The starting design is a 79-residue helical minibinder that sits against a transcriptional repressor from Actinomycetota, or possibly one domain of it.

Target sequence: MARKTRPTVLSAFGTVSGFVSAQQLHAQAVRNGESLGLATVYRELRRMVDEQLVDVVHDLEGEAKYRYCGTDHHHHIVCEQCGVTQGLDGDDVERWVEAVANATGFRGVRHTIELIGTCAACHLK

Starting binder sequence: SSELDEEYRRLLREFEDFARNNGLEGNPKAQEFLQSIEKSMQRPDREEKAEDLEVYQEMFQDLQRRLRRLRARRRSSSS

Here is the predicted structure of the unmutated complex.
Amino acid sequence: MARKTRPTVLSAFGTVSGFVSAQQLHAQAVRNGESLGLATVYRELRRMVDEQLVDVVHDLEGEAKYRYCGTDHHHHIVCEQCGVTQGLDGDDVERWVEAVANATGFRGVRHTIELIGTCAACHLK
Amino acid sequence: SSELDEEYRRLLREFEDFARNNGLEGNPKAQEFLQSIEKSMQRPDREEKAEDLEVYQEMFQDLQRRLRRLRARRRSSSS
């Protein structure tokens, strides 16, 4: 039964902090006593990113790093030329969303925000 | 099939050459990556084996792109 893939990845996320690489997360799953392969971890991470349960960012060297965020959305900025992606601190955006909800009297307000631009490396050539 | 096995062997050769050329032969992450490829190569299910291969090819290509970017940045800052 391979139905333990997501719970195993989630457990590994629970024992690390911040953004980690796929290999780091796989190593943690192995330390937790699981036998998941690296490719399996990578595919599950991609699925969880597509489902917006996991944030992905690229560090200064371009390596993808992952953080579990659950159903709470994180905001990202992505370079339209090279695809580098960075996570954003959304505190100001959340305050603005809350203020709009209060001012209009709407309840249950939902939002998604993605910023698209050109990173320093690409626009400096 | 033998075509899938040939693709795995090519990936192993290419990564081993890459690791040697970049001083990564003793690197734990490089060794773990190689061991993961070899483990997937022995999987009996052909579809899973092929799916794993695609992941490893993508990870290797990403690593190559990252190293090219780092080298380009260092040349720019040194001039």
């Amino acid at each position: 039964m391979a139905r333990k893939t997501r719970p195993t990845v989630l457990s590994a996320f629970g024992t690390v902090s911040g953004f980690v690489s796929a290999q780091q997360l796989h190593a943690q799953a192995v330390r937790n006593g699981e036998s998941l392969g690296l490719a399996t971890v990578y595919r599950e991470l991609r699925r969880m990113v597509d489902e917006q349960l996991v944030d992905v960012v690229h560090d200064l060297e371009g390596e993808a790093k992952y953080r579990y965020c659950g159903t709470d959305h994180h905001h990202h900025i992505v370079c339209e030329q090279c695809g580098v992606t960075q996570g954003l601190d959304g505190d100001d955006v959340e305050r603005w969303v809350e203020a709009v909800a209060n001012a209009t009297g709407f309840r249950g307000v939902r939002h998604t925000i993605e910023l698209i631009g050109t990173c320093a490396a690409c626009h400096l050539k | 099939s033998s075509e899938l096995d040939e693709e795995y062997r090519r990936l192993l050769r290419e990564f081993e050459d890459f690791a040697r050329n970049n001083g990564l032969e003793g690197n734990p992450k490089a060794q773990e990556f190689l061991q993961s490829i070899e483990k997937s190569m022995q999987r009996p299910d052909r579809e899973e084996k092929a799916e794993d291969l695609e992941v490893y090819q993508e990870m290797f290509q990403d690593l190559q792109r990252r190293l090219r970017r780092l080298r380009a940045r260092r040349r720019s800052s040194s001039s």

All structures and binding outcomes here come from computation, not measurement.

The binder's third helix lies across the target's helical residues Leu38, Ala39, Tyr42, Arg43 and Arg46, then reaches a loop and strand running from target Leu60 to Glu63. Its second helix meets target Gln23, His26, Leu38 and Glu63. Each mutant is made from the baseline, the best design so far. Residues belong to the binder unless marked as the target's.

Problem: Asp52 rests against target Ala39 and forms a salt bridge with target Arg43. What does D52E do?

Solution: It brings a large predicted loss, and the binder can no longer be placed with confidence. Glutamate keeps the charge but adds a methylene group, so the acid's reach probably matters.

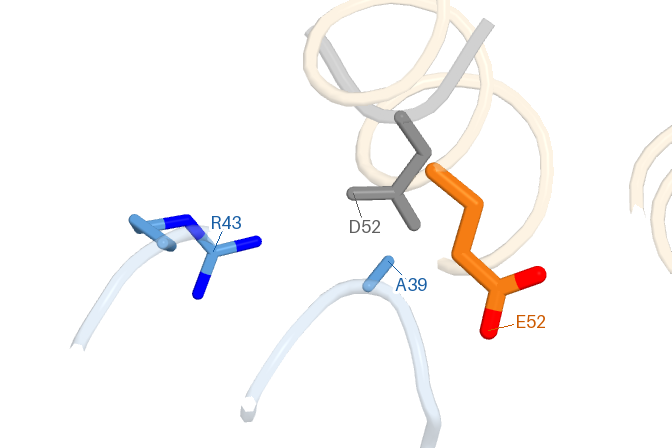
D52E beside target Ala39 and Arg43, with the old side chain gray, the new one orange and target residues blue. In every panel, a dashed line is a polar contact in that particular model; the text counts only contacts that most of the models share.

Problem: Phe33 grazes target Gln23 and Leu38, while Tyr56 packs against target Ala39. How does F33N with Y56A fare?

Solution: The pair is predicted to diminish binding greatly, and no reliable pose emerges. Removing two aromatic rings may weaken both the interface and the binder's own packing, though neither edit is isolated here.

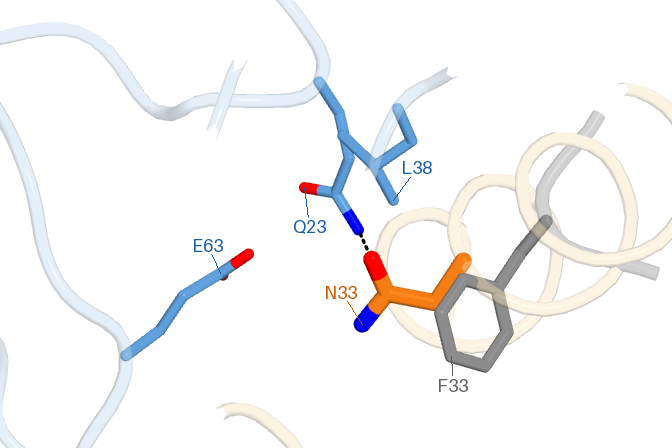
F33N with target Gln23, Leu38 and Glu63.

Problem: Glu32 hydrogen-bonds to target His26, and Leu70 just brushes target Glu61. What follows from E32D with L70R?

Solution: The result is a predicted gain, and both edits enter the baseline. Asp32 hydrogen-bonds to target Gln23, Arg70 lies against target Glu61 in a salt bridge, and Tyr56 now also touches target Leu38. A positive side chain plausibly suits the acidic loop better than leucine, but either edit could be responsible.

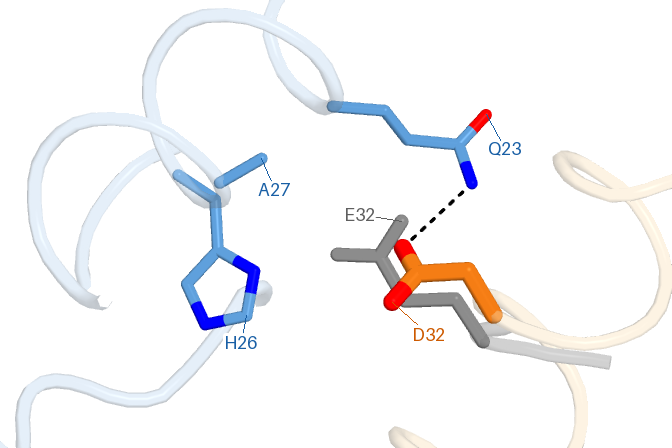
E32D near target Gln23, His26 and Ala27.

Problem: Arg65, on the third helix, has no lasting contact with the target. Does reversing its charge with R65E matter?

Solution: Predicted binding is about the same, so the baseline stands. Glu65 finds no steady partner either, which may be why the reversal is tolerated.

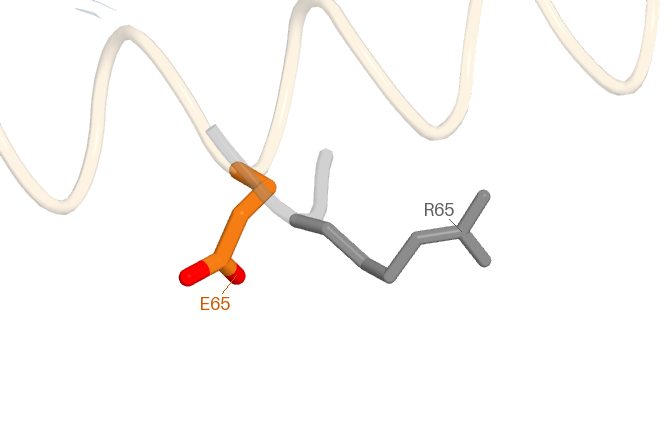
R65E, with no target residue near enough to draw.

Problem: Phe33 lightly touches target Gln23 and Leu38, and Val55 nestles among target Ala39, Tyr42 and Arg43. What happens with F33I and V55A?

Solution: A large predicted loss follows. Ile33 leans on target Gln23 and Asp62 gains a hydrogen bond to target Tyr42, but Ala55 keeps only target Ala39 and Tyr42. Alanine may underfill its site, or the binder may need the Phe33 ring internally.

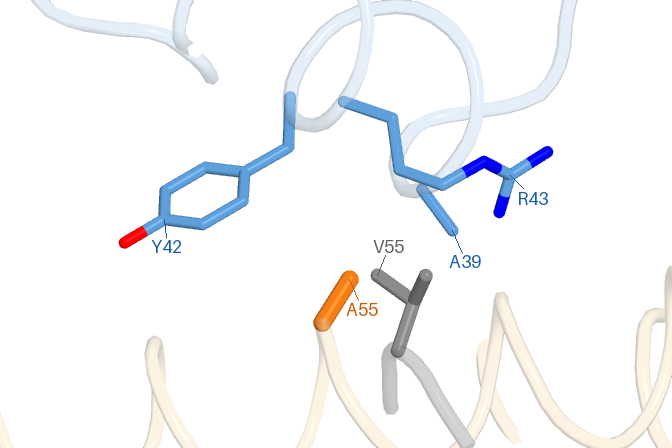
V55A with target Ala39, Tyr42 and Arg43.

Problem: Arg66 lies along target Gly62 and Glu63. What is the effect of R66I?

Solution: It is predicted to diminish binding sharply. Ile66 touches target Glu61, Gly62 and Glu63, and Arg69 also reaches target Glu61, so lost contacts do not explain it. Removing a positive charge beside two acids might.

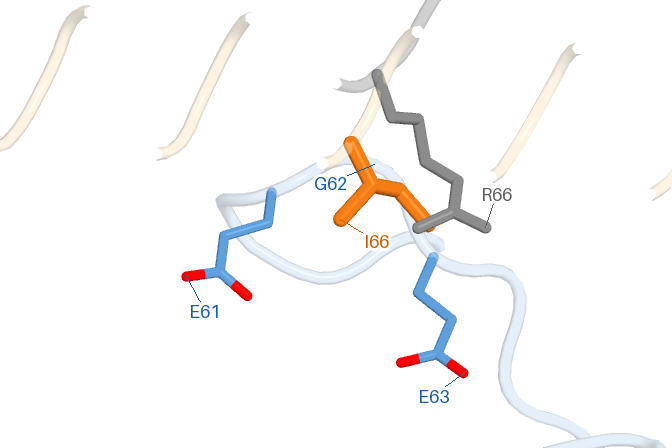
R66I beside target Glu61, Gly62 and Glu63.

Problem: Tyr56 covers target Leu38 and Ala39. Glu58 packs against and hydrogen-bonds to target Tyr42, and pairs with target Arg46. What do Y56M and E58F do together?

Solution: They give a predicted loss. Met56 only skims target Ala39 and Arg43, while Phe58 meets target Tyr42, His58 and Ala64. The binder shifts: Glu51 and Glu54 engage target Arg46 and Met59 reaches target Ala39, but Lys29 leaves target Gln23 and Glu63. The new contacts apparently fail to replace the old.

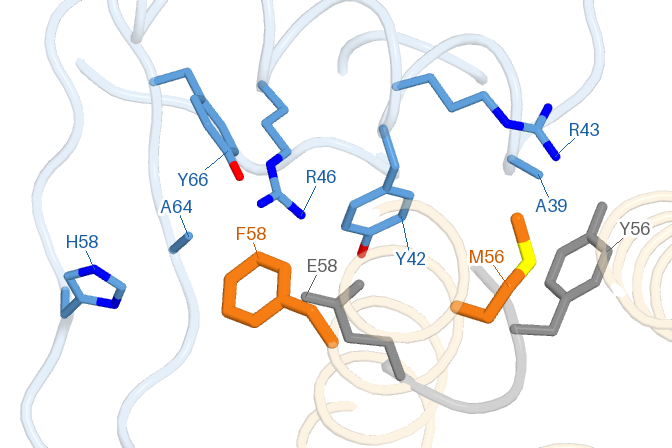
E58F and Y56M among target residues including Ala39, Tyr42, Arg46 and His58.

Problem: Asp32 hydrogen-bonds to target Gln23. How does D32T compare with the baseline?

Solution: This edit is predicted to diminish binding. Thr32 holds no steady target contact, suggesting that its hydroxyl cannot stand in for the carboxylate.

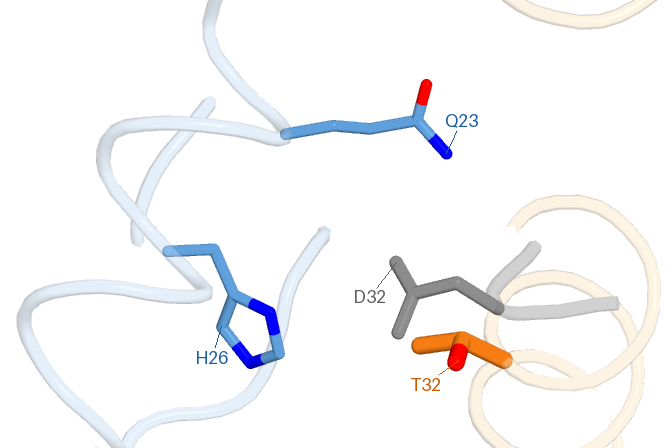
D32T near target Gln23 and His26.

Problem: Arg66 contacts the target strand at Gly62 and Glu63. What comes of R66K?

Solution: The predicted loss is large, and the pose becomes uncertain. Lysine is also positive, so charge alone seems insufficient. Arginine's length and flat guanidinium group may fit this strand better.

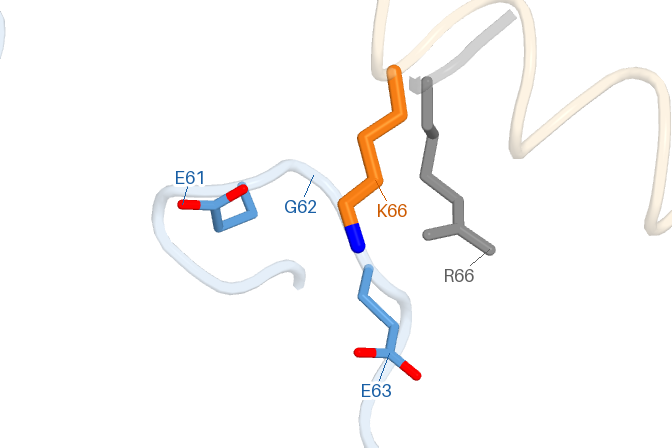
R66K with target Glu61, Gly62 and Glu63.

Problem: Ser36, on the second helix, sits against target Leu38. What does S36Y do?

Solution: Tyrosine is predicted to diminish binding greatly, leaving no dependable model of the complex. Its ring is probably too bulky for the space serine occupies.

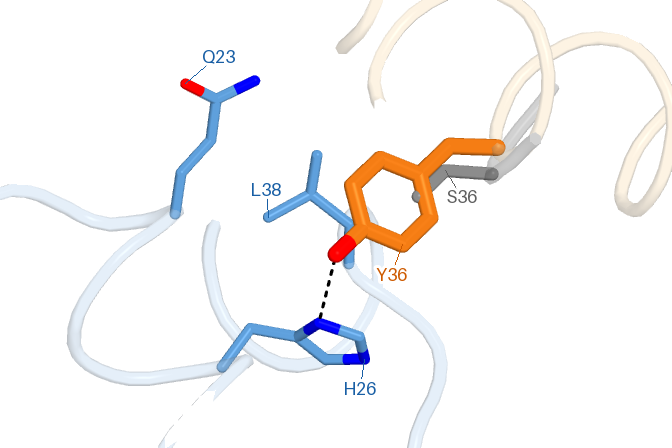
S36Y near target Gln23, His26 and Leu38.

Problem: Asp32 bonds to target Gln23, and Arg66 rests on target Gly62 and Glu63. How does D32T with R66V fare?

Solution: This mutant shows a large predicted loss and cannot be positioned reliably. D32T alone costs less, so losing the arginine likely adds to the damage.

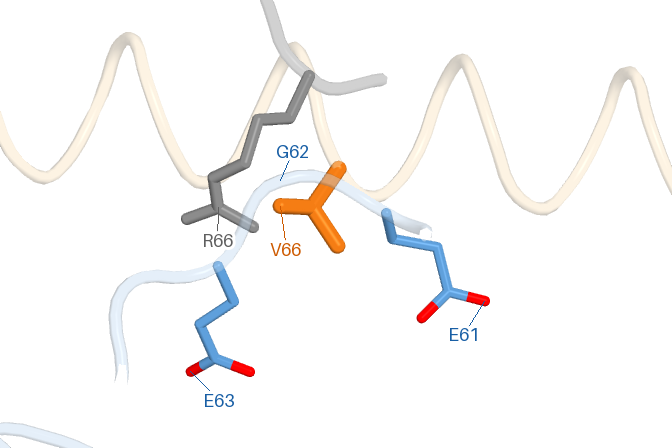
R66V beside target Glu61, Gly62 and Glu63.

Problem: Val55 touches target Ala39, Tyr42 and Arg43. What should be expected of V55Y?

Solution: A large predicted loss results, with no trustworthy pose. The two helices approach closely here, and a tyrosine ring would plausibly force them apart.

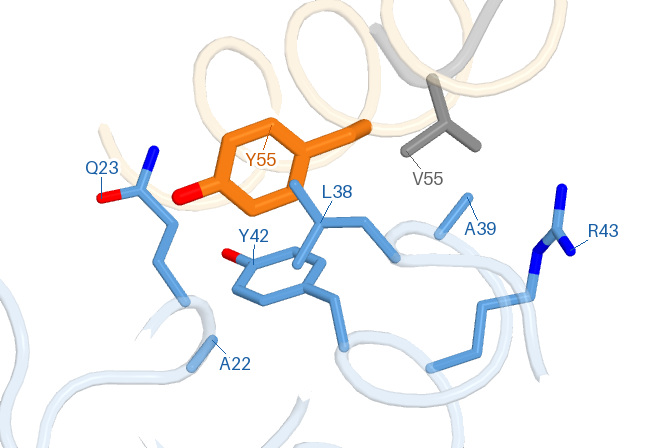
V55Y among target residues including Leu38, Ala39, Tyr42 and Arg43.

Problem: Glu51, early in the third helix, makes only glancing contact with target Arg43. What does E51P change?

Solution: It is predicted to diminish binding substantially. Pro51 has no stable target contact, but there is little contact to lose. Proline lacks a backbone amide hydrogen and may distort the helix just before Asp52 and Val55.

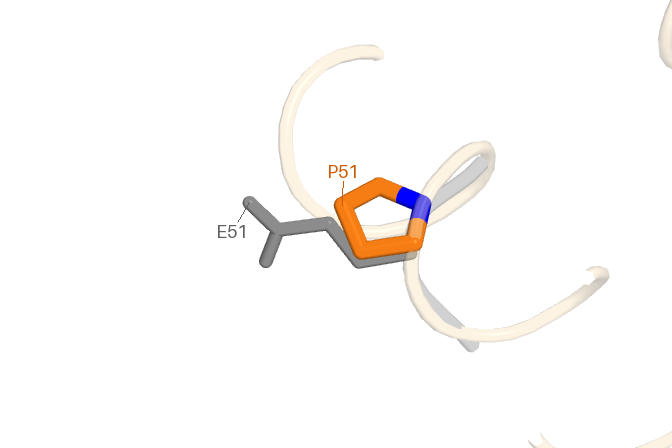
E51P, with the old binder laid onto the new pose and no target residue close enough to draw.

Problem: Tyr56 packs against target Leu38 and Ala39. What does Y56A do alone?

Solution: The outcome is a large predicted loss, and the binder's placement is unresolved. With Phe33 intact this time, the result suggests that the tyrosine's cover of this nonpolar patch matters in its own right.

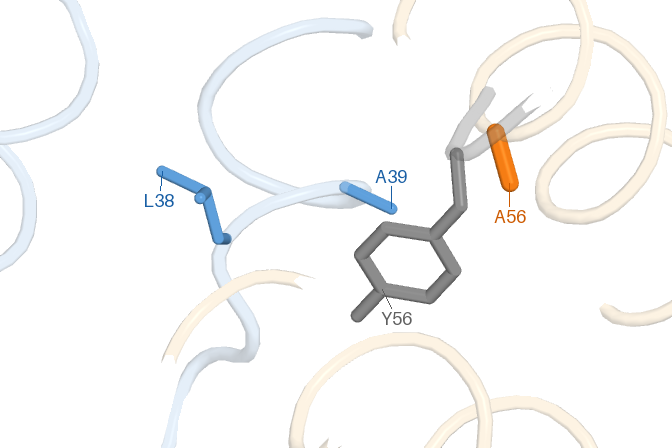
Y56A beside target Leu38 and Ala39.

Problem: Val55 meets target Ala39, Tyr42 and Arg43, while Arg66 meets target Gly62 and Glu63. What follows from V55T with R66V?

Solution: Predicted binding is essentially unchanged, and neither edit is kept. Thr55 retains valine's contacts and hydrogen-bonds to target Arg43, which also gains a salt bridge from Glu51. Val66 touches target Glu61, Gly62 and Glu63. Given the earlier Arg66 mutants, a benefit at position 55 may be offsetting a cost at 66.

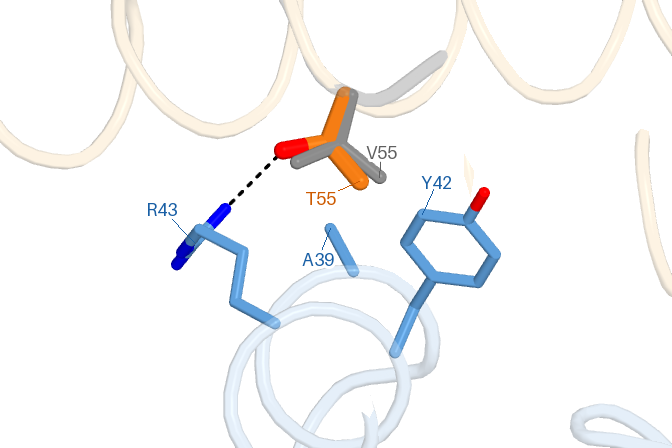
V55T with target Ala39, Tyr42 and Arg43.

Problem: Ser36 abuts target Leu38, and Asp52 touches target Ala39 while pairing with target Arg43. How does S36Y with D52M turn out?

Solution: Together they produce a large predicted loss. Tyr36 has no steady partner, and Met52 lies against target Arg43 without a salt bridge. In a shifted pose, Glu51 pairs with target Arg47, Glu54 pairs with target Arg46 and Met59 meets target Ala39, while Lys29 loses target Gln23 and Glu63. S36Y is costly alone, so methionine's share is unclear.

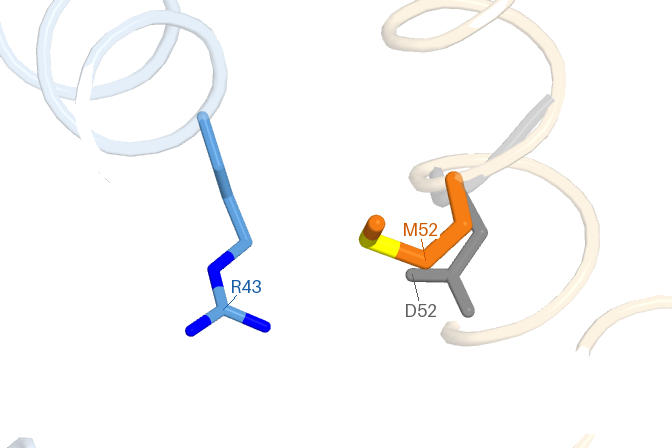
D52M near target Arg43, with the old binder laid onto the new pose.

Problem: Val55 sits among target Ala39, Tyr42 and Arg43. What does V55T do by itself?

Solution: It is predicted to boost binding and joins the baseline. Thr55 keeps those neighbors and adds a hydrogen bond to target Arg43. Glu51 forms a salt bridge with that arginine and Tyr56 hydrogen-bonds to the backbone of target Ala39, although Glu58 stops packing against target Tyr42. Threonine likely works by preserving valine's branched shape while offering a hydroxyl to a partly polar site.

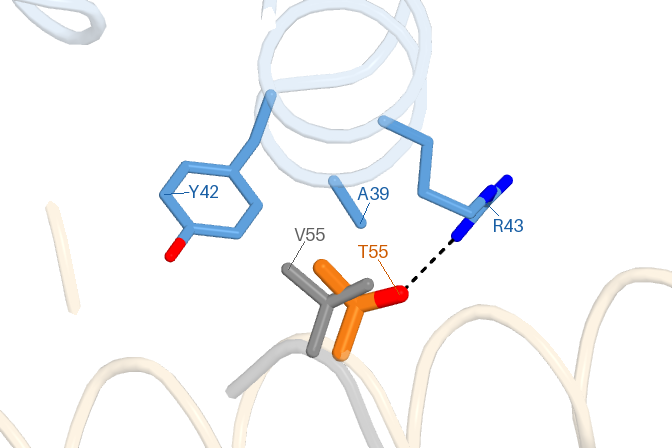
V55T beside target Ala39, Tyr42 and Arg43.

Problem: Arg66 still lies along target Gly62 and Glu63. With Thr55 in place, what does R66I do?

Solution: There is a predicted loss against the new baseline. Ile66 again touches target Glu61, Gly62 and Glu63, suggesting that nonpolar contact is a poor substitute for arginine on this acidic stretch.

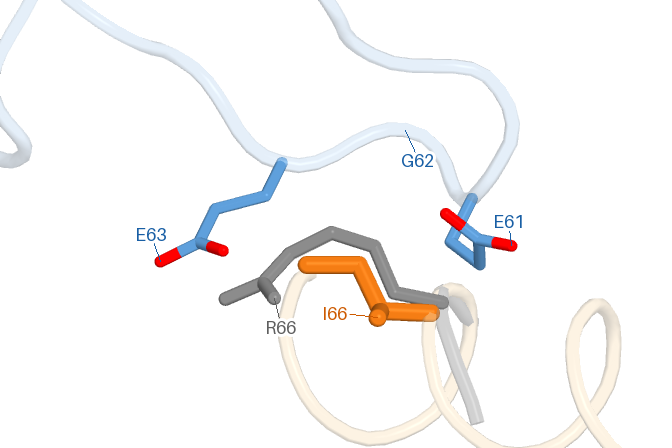
R66I with target Glu61, Gly62 and Glu63, the old binder laid onto the new pose.

Problem: Neither Leu12, on the first helix, nor Asp62, on the third, steadily contacts the target. What do L12I and D62E do?

Solution: Predicted binding stays about level, and the baseline is retained. Ile12 makes no steady contact, while the longer Glu62 hydrogen-bonds to target Tyr42. Arg66 gains a hydrogen bond to the backbone of target Glu61, and Lys29 loses its packing against target Gln23. These changes may cancel, or each may count for little.

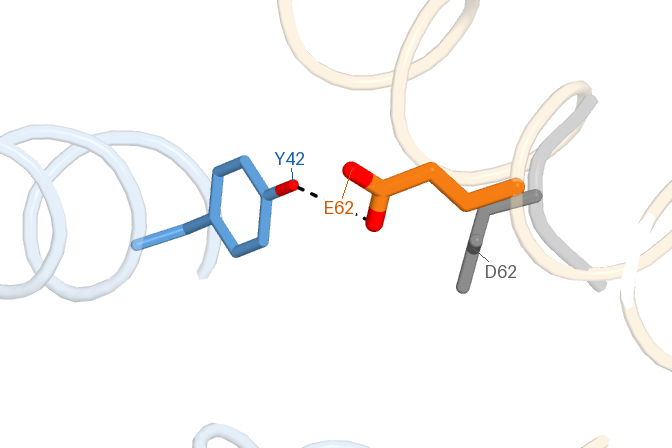
D62E beside target Tyr42.

The best design overall carries E32D, V55T and L70R, with a large predicted gain over the start and a confidently modelled interface.

Final binder sequence: SSELDEEYRRLLREFEDFARNNGLEGNPKAQDFLQSIEKSMQRPDREEKAEDLETYQEMFQDLQRRLRRRRARRRSSSS

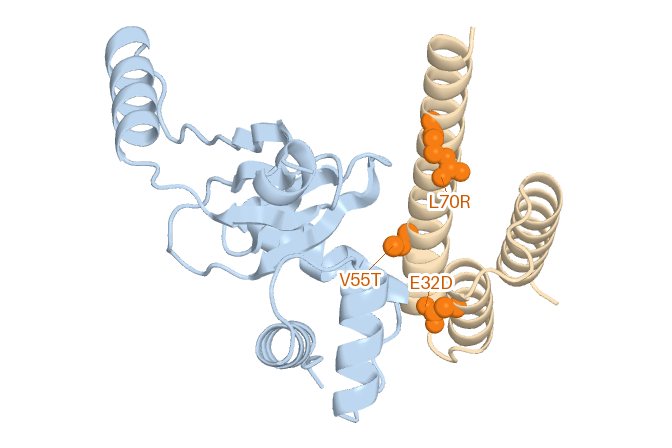
The final complex, with the target pale blue, the binder pale orange and the side chains changed by E32D, V55T and L70R as orange spheres.

Against the target helix from Leu38 to Arg46, the predictions favor a close fit bordered by acids. They prefer compact, polar Thr55, aromatic Tyr56 over target Leu38 and Ala39, and short Asp52 paired with target Arg43. Glu51 and Glu58 add salt bridges to target Arg43 and Arg46, respectively. On the binder's second helix, they favor a small residue at 36 and aspartate over threonine at 32, facing target Gln23.

Along the acidic stretch from target Glu61 to Glu63, the predictions favor arginine at 66 and possibly at 70, where it is tested only alongside E32D. Lys29, Met59 and Arg73 also contact the target but are never varied. The predictions argue against bulky rings at 36 or 55, alanine at 56 and proline at 51. They also caution against treating like charges as interchangeable, since D52E and R66K each bring a large predicted loss.